The target was abortive infection protein AbiGI from Latilactobacillus fuchuensis.

Target sequence: MATGVYIDPLEFGDDIAALQYSLAKGVFPKDTALFLYGMNDRTPSTYDMRFPLPYAYSTKKDAPIKIYRQKKEFYEIGITTTKTPGGHMVKAYNVERTLCDIL

Starting minibinder: SSSPLSPPNSPKAISIGKKIIKLAKKGKKKPKIPKKIIKLIKELIKEIGPIPSKKLLLKIKNGKVQ

Structure prediction before any mutation:
Amino acid sequence: MATGVYIDPLEFGDDIAALQYSLAKGVFPKDTALFLYGMNDRTPSTYDMRFPLPYAYSTKKDAPIKIYRQKKEFYEIGITTTKTPGGHMVKAYNVERTLCDIL
Amino acid sequence: SSSPLSPPNSPKAISIGKKIIKLAKKGKKKPKIPKKIIKLIKELIKEIGPIPSKKLLLKIKNGKVQ
């Protein structure tokens, strides 16, 4: 991870892509994945991101995100790539894994 | 050292997922998962069929995911 790199989500024009660029190991789960798949009615006010244990979250990020950590062997299950509304590729959990996490 | 990636979501998986979410949001202030949603989840797992997805579901339901 590059120290001191910050991409303002509003200036980038794609909040989700900016978070992915800043937090390379993050994967979008839960309501954020649902939004990416067109399954939610509204844009989330906070974005969810999951990281593998052990992961030290940097406090230099001011974006409104919820951080989740999981053992690496489980964190890796169901990871796929998808396009954001801005057309950028990001990592998100697939539909079945996302539903398992929510329900 | 590279992350294993799952295949992209199929259109059928997305369609079933939308039905599940709609049912879960529309009538569900109840604490437990309705039988109709459980049946759709089982159909989704059968449609997709990857062993890792079944293992994850079982681990999450049994509280073994850490």

All structures and effects on binding described here were computed, not measured.

## Mutant 1

The starting binder, the first reference, received Ile33 to Leu, Leu44 to Met and Ser53 to Asn, in its second and third helices. Leu44 had rested against target Glu96, which Ser53 grazed, while Ile33 had no steady partner. The combination was predicted to be deleterious. The mutant could not be placed reliably, so the cause remained unclear.

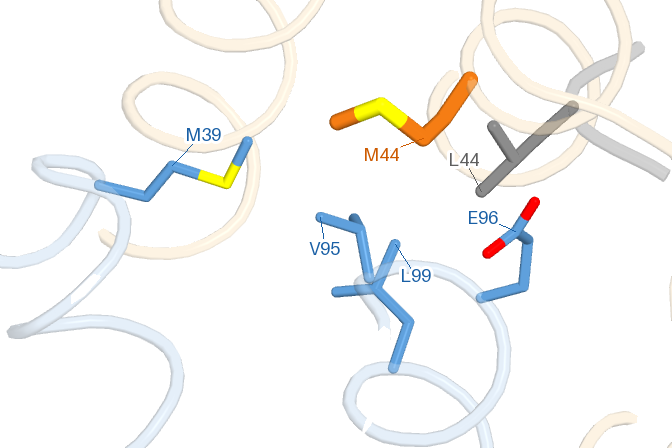
Leu44 to Met near target Met39, Val95, Glu96 and Leu99, with the old side chain gray, the new one orange and target residues blue. These views use one predicted model apiece and draw its polar contacts as dashes; the text follows the consensus of the predictions, so the two can differ.

## Mutant 2

Ser3 to Tyr, Lys32 to Glu and Lys61 to Leu replaced residues without steady target contacts, in the N-terminal loop and the second and third helices. Together they were predicted to be strongly beneficial, and this mutant became the reference.

Leu61 packed against target Cys100, Tyr3 brushed target Glu76 and Ile77, and Glu32 stayed free. Binder Ile41, Ile45 and Ser53 also gained packing on target Leu99, Cys100 and Ile77, respectively. Leucine plausibly suited this nonpolar surface better than lysine, although its contribution was not isolated.

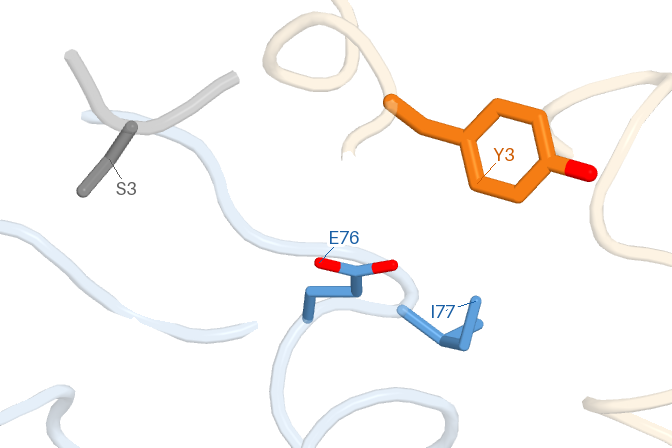
Ser3 to Tyr beside target Glu76 and Ile77, with the designs superimposed.

## Mutant 3

Leu57 to Asn, Ile60 to Glu and Val65 to Arg all fell in the third helix. Leu57 had packed against target Ile77, Arg97 and Cys100, Ile60 against target Phe74, Arg97, Cys100 and Asp101, and Val65 against target Phe74. The predicted effect was strongly deleterious. No dependable binding arrangement emerged, probably because polar and charged groups are costly to bury where hydrocarbon side chains had fitted.

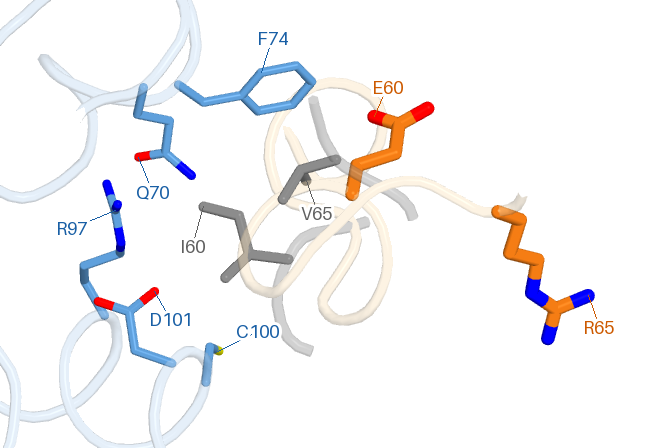
Val65 to Arg and Ile60 to Glu, overlaid on the reference near target Phe74, Arg97, Cys100 and Asp101.

## Mutant 4

Next came Ser2 to Pro, Ser15 to Ala and Pro34 to Lys. Of the old residues, only Ser2 reached the target, lightly, at Lys72. This set was predicted to be beneficial and was carried forward.

Pro2 grazed target Glu76 and the others made no steady contact, so the interface offered little explanation. Alanine and lysine favor helices more than serine and proline do, and may have steadied the first two helices.

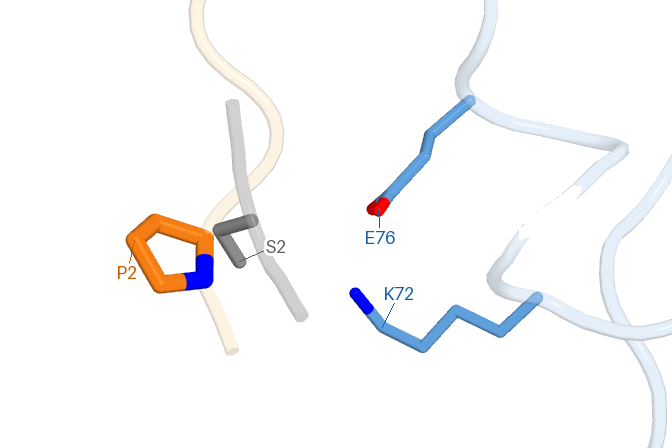
Ser2 to Pro near target Lys72 and Glu76.

## Mutant 5

Ile14 to Leu altered a first-helix residue lying on target Met39, and Leu57 to Lys replaced the contact with target Ile77, Arg97 and Cys100. The pair was predicted to be strongly deleterious.

Leu14 only skimmed target Tyr37 and Gly38, and Lys57 only target Glu96. The binder shifted, and its Leu56, Lys59 and Ile60 left target Phe74. As in mutant 3, losing a nonpolar residue at 57 was a likely contributor.

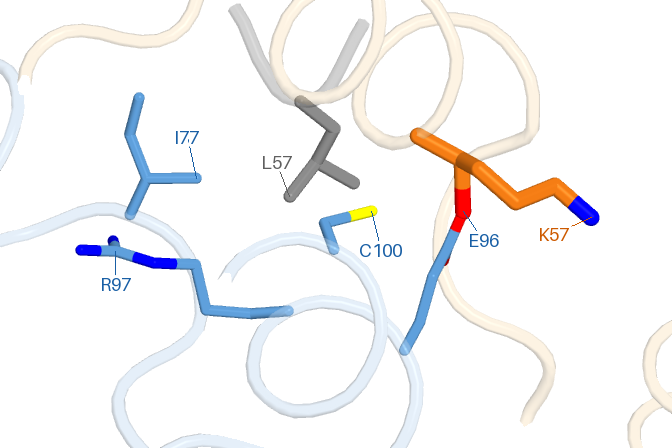
Leu57 to Lys among target Ile77, Glu96, Arg97 and Cys100.

## Mutant 6

This mutant combined Pro2 to Ala, Leu5 to Tyr and Leu61 to Gln. The old residues had, respectively, grazed target Glu76, packed on target Ile79 and covered target Cys100. A deleterious effect was predicted.

Tyr5 kept target Ile79 and added Thr81 and Lys91, but Ala2 and Gln61 had no steady partners. The binder moved, taking its Leu56 and Leu57 off target Ile77. Weaker third-helix packing may have outweighed the tyrosine's wider reach.

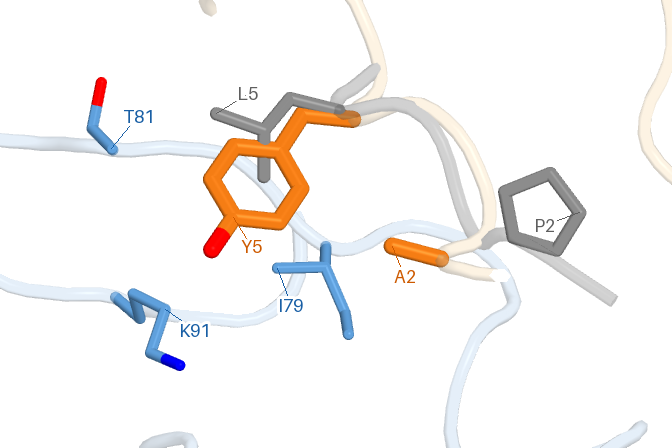
Leu5 to Tyr and Pro2 to Ala, with target Ile79, Thr81 and Lys91.

## Mutant 7

Lys25 to Arg, Ile37 to Phe and Ser53 to Pro changed each helix. Lys25 had formed a salt bridge with target Asp41, while Ile37 and Ser53 lightly touched target Leu103 and Ile77, respectively. These mutations were predicted to be strongly deleterious.

Arg25 hydrogen-bonded to target Asn40 and the Met39 backbone, Phe37 packed on target Leu103, and Pro53 brushed target Glu96. The lost salt bridge, or proline's constraint on the third helix, may have cost more than these contacts returned.

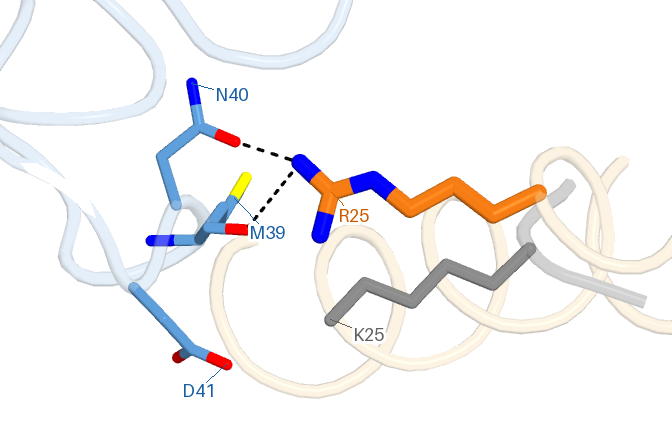
Lys25 to Arg beside target Met39, Asn40 and Asp41.

## Mutant 8

Ile45 to Thr and Leu56 to Val shortened two side chains, the first packed on target Cys100 and the second on target Phe74 and Ile77. The prediction was strongly deleterious.

Thr45 merely grazed target Glu96, Val56 lost contact, and a shift pulled binder Leu57 from target Ile77 and Arg97. The smaller residues probably filled the interface less well, and both are poor helix formers.

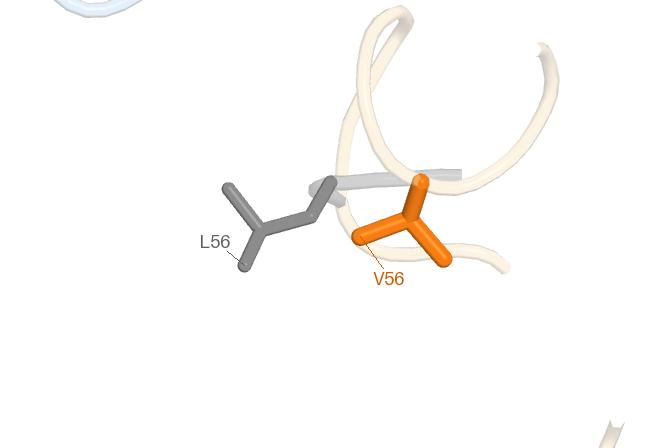
Leu56 to Val, with the designs superimposed.

## Mutant 9

The mutations were Leu5 to Phe, Leu57 to Tyr and Leu61 to Val. Leu5 had lain on target Ile79, Leu57 on target Ile77, Arg97 and Cys100, and Leu61 on target Cys100. Their joint effect was predicted to be strongly deleterious.

In a shifted complex, Phe5 moved to target Met89, while Tyr57 and Val61 found no steady partners. With asparagine and lysine also faring poorly, position 57 seemed to need leucine's shape as well as its nonpolar character, though it was never changed alone.

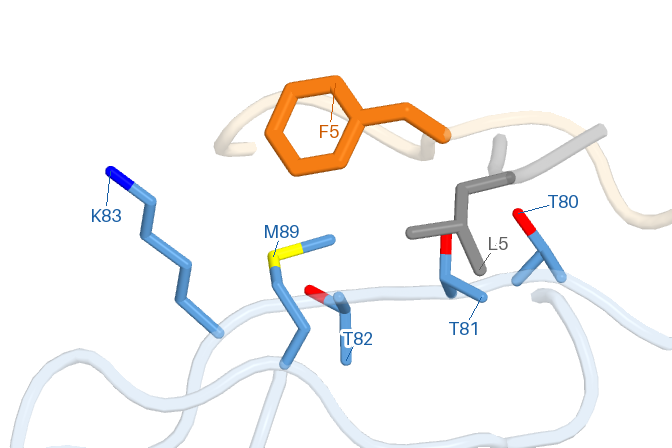
Leu5 to Phe near target Thr80, Thr81 and Met89, with the designs superimposed.

## Mutant 10

Leu44 to Lys replaced a contact with target Val95 and Glu96, and Leu56 to Tyr one with target Phe74 and Ile77. The pair was predicted to be neutral, and the reference stayed.

Lys44 packed against target Glu96 and formed a salt bridge with it, but no longer met Val95. Tyr56 kept the leucine's partners and added target Glu73. The new contacts may simply have offset the lost packing.

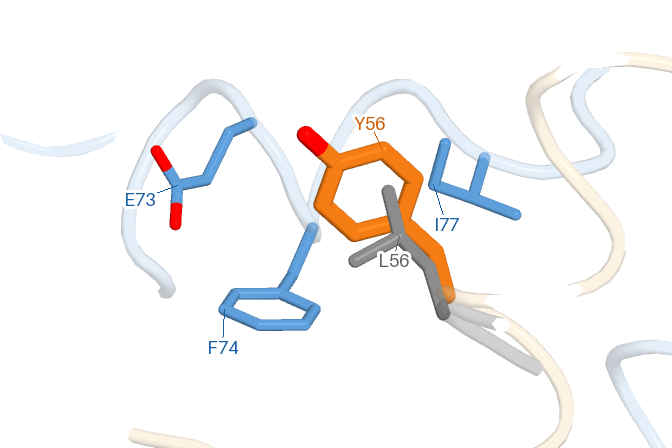
Leu56 to Tyr against target Glu73, Phe74 and Ile77.

## Mutant 11

Pro8 to Tyr, Gly17 to Val and Gln66 to Trp enlarged residues that only brushed the target: Pro8 at Thr80, Gly17 at Met39, Val95 and Leu99, and Gln66 at Gln70. This was predicted to be strongly deleterious.

The binder adopted a different position, with none of the new residues in steady contact. Gly17 had faced a nonpolar patch that perhaps left no room for valine.

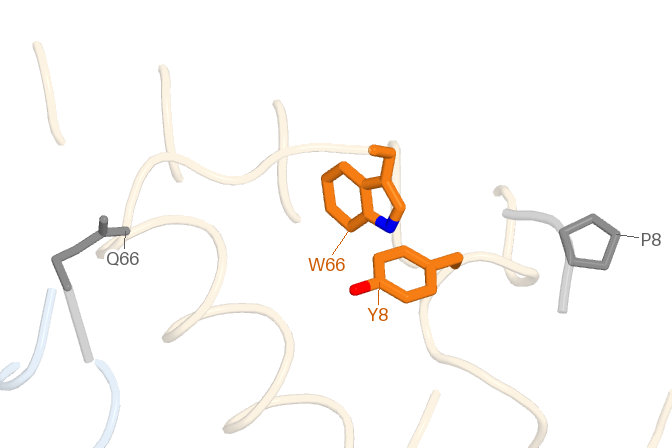
Gln66 to Trp and Pro8 to Tyr, with the designs superimposed.

## Mutant 12

Lys54 to Ser and Gly63 to Lys changed third-helix residues that lacked steady target contacts. A strongly beneficial effect was predicted, making this the new reference.

Ser54 grazed target Glu96, and binder Leu57 gained packing there. Lys63 stayed free, while binder Leu56 and Lys59 left target Phe74 and binder Ile41 left target Leu103. These contacts hardly explained the gain, but replacing flexible glycine may have stabilized the helix.

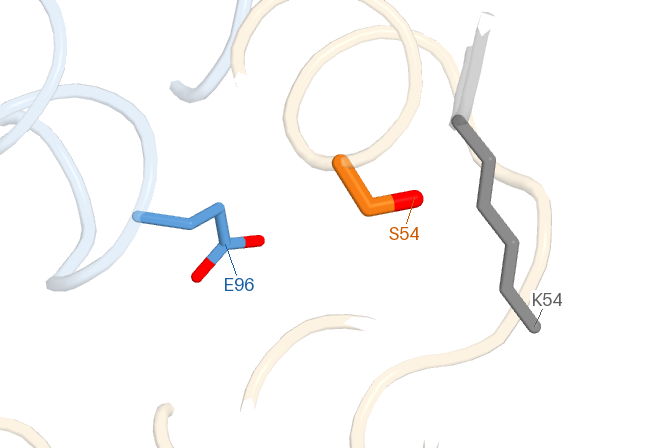
Lys54 to Ser beside target Glu96, with the designs superimposed.

## Mutant 13

Tyr3 to Leu, Lys18 to Ile and Lys25 to His followed. Lys18 had packed on target Met39, while Tyr3 and Lys25 skimmed target Glu76 and Asn40, respectively. The set was predicted to be strongly deleterious. No reliable complex was obtained, but removing lysines from beside a target loop carrying Asp41 may have weakened electrostatic attraction.

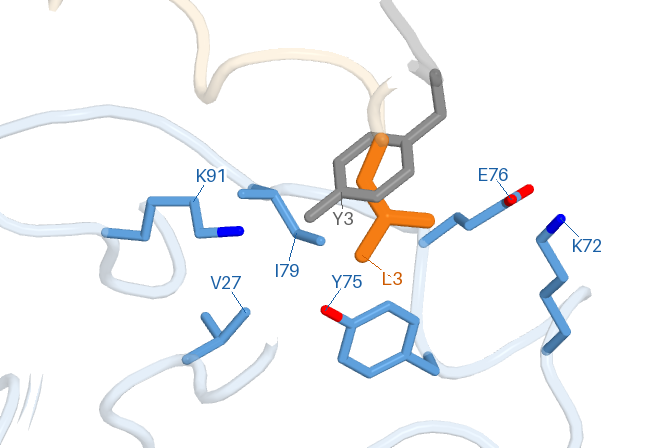
Tyr3 to Leu, overlaid on the reference near target Tyr75, Glu76 and Ile79.

## Mutant 14

Ile21 to Lys replaced a first-helix residue packed against target Leu34 and Leu99, and Ser53 to Thr altered a light contact with target Ile77. Together they were predicted to be strongly deleterious.

The binder settled differently, leaving Lys21 without a steady partner and Thr53 grazing target Leu99. A charge against two leucines was the likelier problem, although every mutant that replaced Ser53 fared poorly.

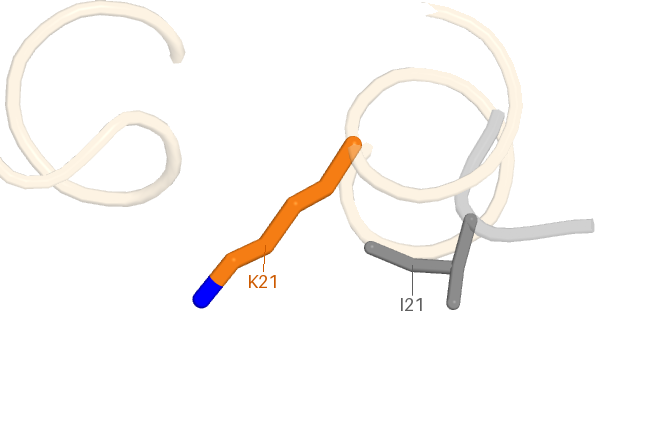
Ile21 to Lys, with the designs superimposed.

## Mutant 15

This mutant carried Ser6 to Gln, Ile20 to Tyr and Leu56 to Trp. Ser6 had made backbone hydrogen bonds with target Ile79 and Thr80, Ile20 had packed on target Leu99, and Leu56 had brushed target Ile77. The predicted result was strongly deleterious.

None of the replacements held a steady contact, and the binder shifted, loosening its first helix from target Tyr37, Met39 and Leu99. The larger side chains may have prevented a close fit.

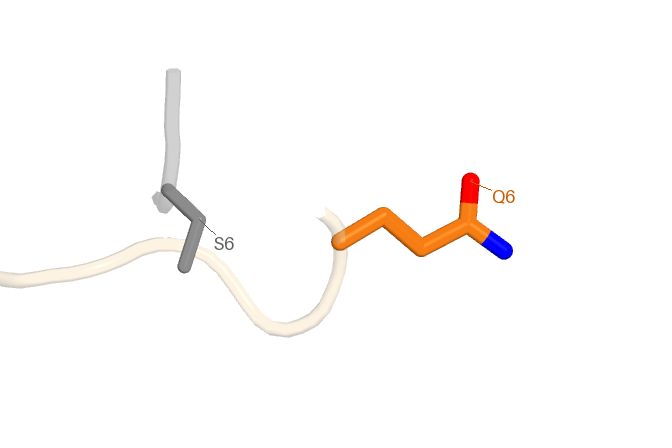
Ser6 to Gln, with the designs superimposed.

## Mutant 16

Ala13 to Val, Ser54 to Ala and Leu56 to Asp changed light contacts with target Val95, Glu96 and Ile77, respectively. They were predicted to be strongly deleterious.

Val13 brushed target Met39 and Val95, Ala54 lost contact, and Asp56 lay against target Ile77, an awkward neighbor for a charge. The binder shifted, and its residues 5 to 7 released target Ile79 and Thr80, which probably mattered.

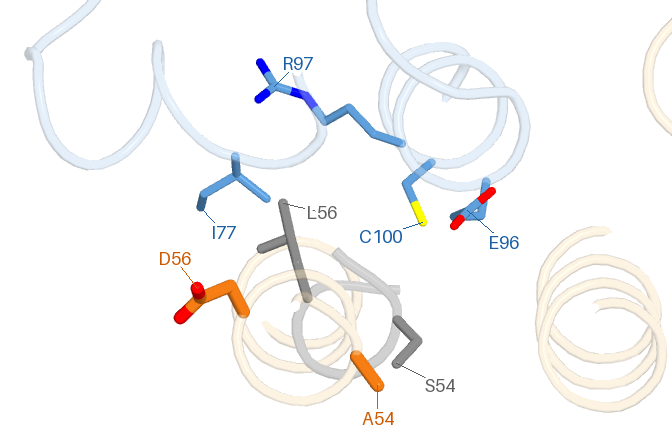
Leu56 to Asp and Ser54 to Ala near target Ile77, Glu96, Arg97 and Cys100.

## Mutant 17

In Ala13 to Gln and Lys64 to Arg, the old residues had grazed target Val95 and Leu103, respectively. This pair was predicted to be strongly deleterious.

Gln13 skimmed target Met39, Arg64 had no steady partner, and a shift took binder Ile14 off target Tyr37. Both larger residues tried at 13 accompanied a displaced binder, suggesting limited space there.

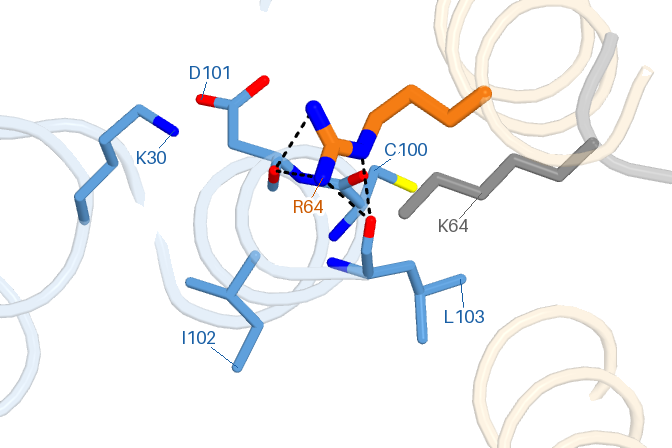
Lys64 to Arg near target Cys100, Ile102 and Leu103, with the designs superimposed.

## Mutant 18

Asn9 to Met replaced a loop residue that packed against target Tyr37, Asn94 and Val95 and hydrogen-bonded to the Val95 backbone. It came with Ile60 to Leu, at a contact with target Cys100. The two were predicted to be strongly deleterious.

Leu60 still met target Cys100, but Met9 kept only packing on target Val95. The loop slipped: binder residues 5 to 7 left target Ile79 and Thr80, and binder Pro4 paired with the target Thr81 backbone. The asparagine's hydrogen bond had probably helped position the loop.

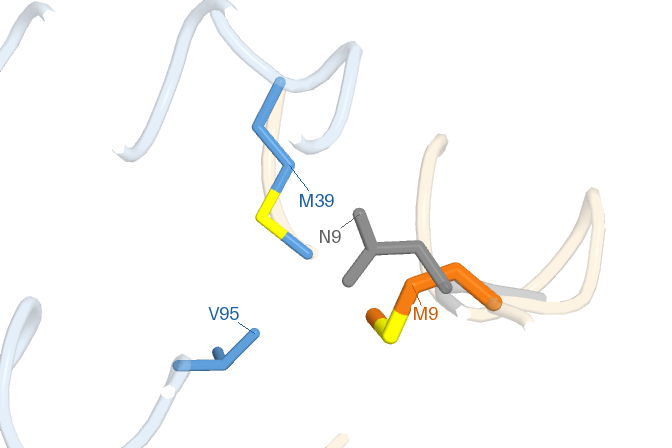
Asn9 to Met near target Met39 and Val95, with the designs superimposed.

## Mutant 19

Tyr3 to Phe and Leu56 to Tyr altered light contacts with target Glu76 and Ile77, respectively, and Ile48 to His changed a residue packed on target Glu96. The combination was predicted to be strongly deleterious.

Phe3 packed on target Glu76, His48 packed on and hydrogen-bonded to target Glu96, and Tyr56 met target Phe74 and Ile77. Binder Lys18 and Leu57, however, left target Met39 and Glu96, respectively. The contacts did not readily explain so large a drop. Since Tyr56 had been tolerated in mutant 10, the other mutations were more suspect.

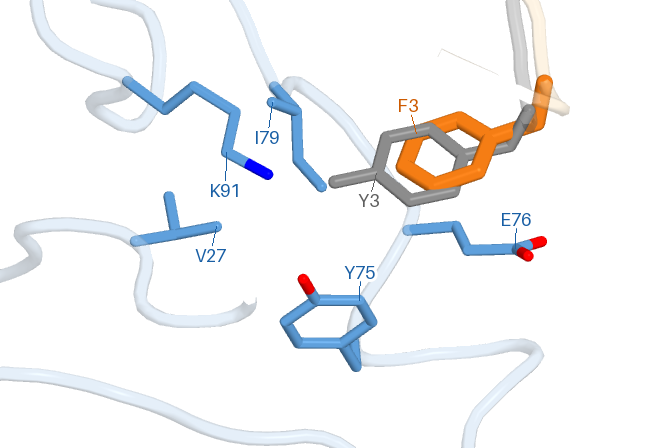
Tyr3 to Phe near target Tyr75, Glu76 and Ile79.

## The final design

Mutant 12 was the best overall, with predicted binding far better than the start and a confidently modelled interface. It combined Ser2 to Pro, Ser3 to Tyr, Ser15 to Ala, Lys32 to Glu, Pro34 to Lys, Lys54 to Ser, Lys61 to Leu and Gly63 to Lys.

Final sequence: SPYPLSPPNSPKAIAIGKKIIKLAKKGKKKPEIKKKIIKLIKELIKEIGPIPSSKLLLKILNKKVQ

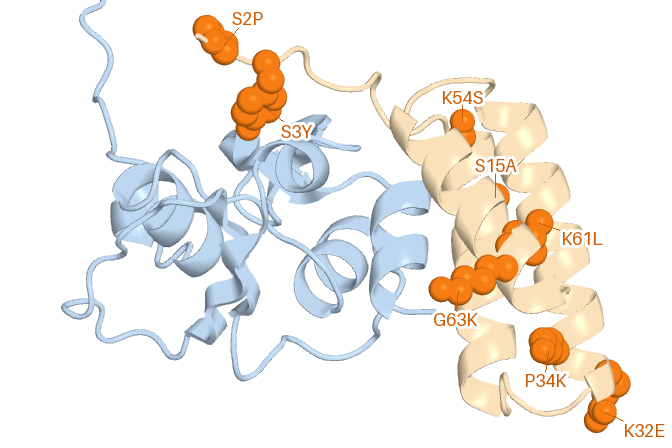
The final complex, with the target pale blue, the binder pale orange and side chains that differ from the start as orange spheres.

The predictions favored keeping the central contacts and changing positions that had little or no contact, sometimes toward better helix formers. Because mutations came in groups, preferences at single positions remained inferences.

In the binder's N-terminal loop, they favored Leu5 on target Ile79, backbone hydrogen bonds from residues 6 and 7 to the target's Ile79 and Thr80 strand, and an asparagine at 9 bonding to target Val95. The first helix was best served by isoleucines at 14, 20 and 21 over target Leu34, Tyr37, Met39 and Leu99, with Lys18 along target Met39 and small residues at 13 and 17. Binder Ile48, Leu57 and Ile60 supplied aliphatic packing around target Glu96 and Cys100, and leucine was preferred at nearby position 61. The changes to avoid were charges or aromatic rings at 20, 21, 57 and 60, added bulk at 13 and 17, and any that dislodged the loop, even in exchange for new contacts.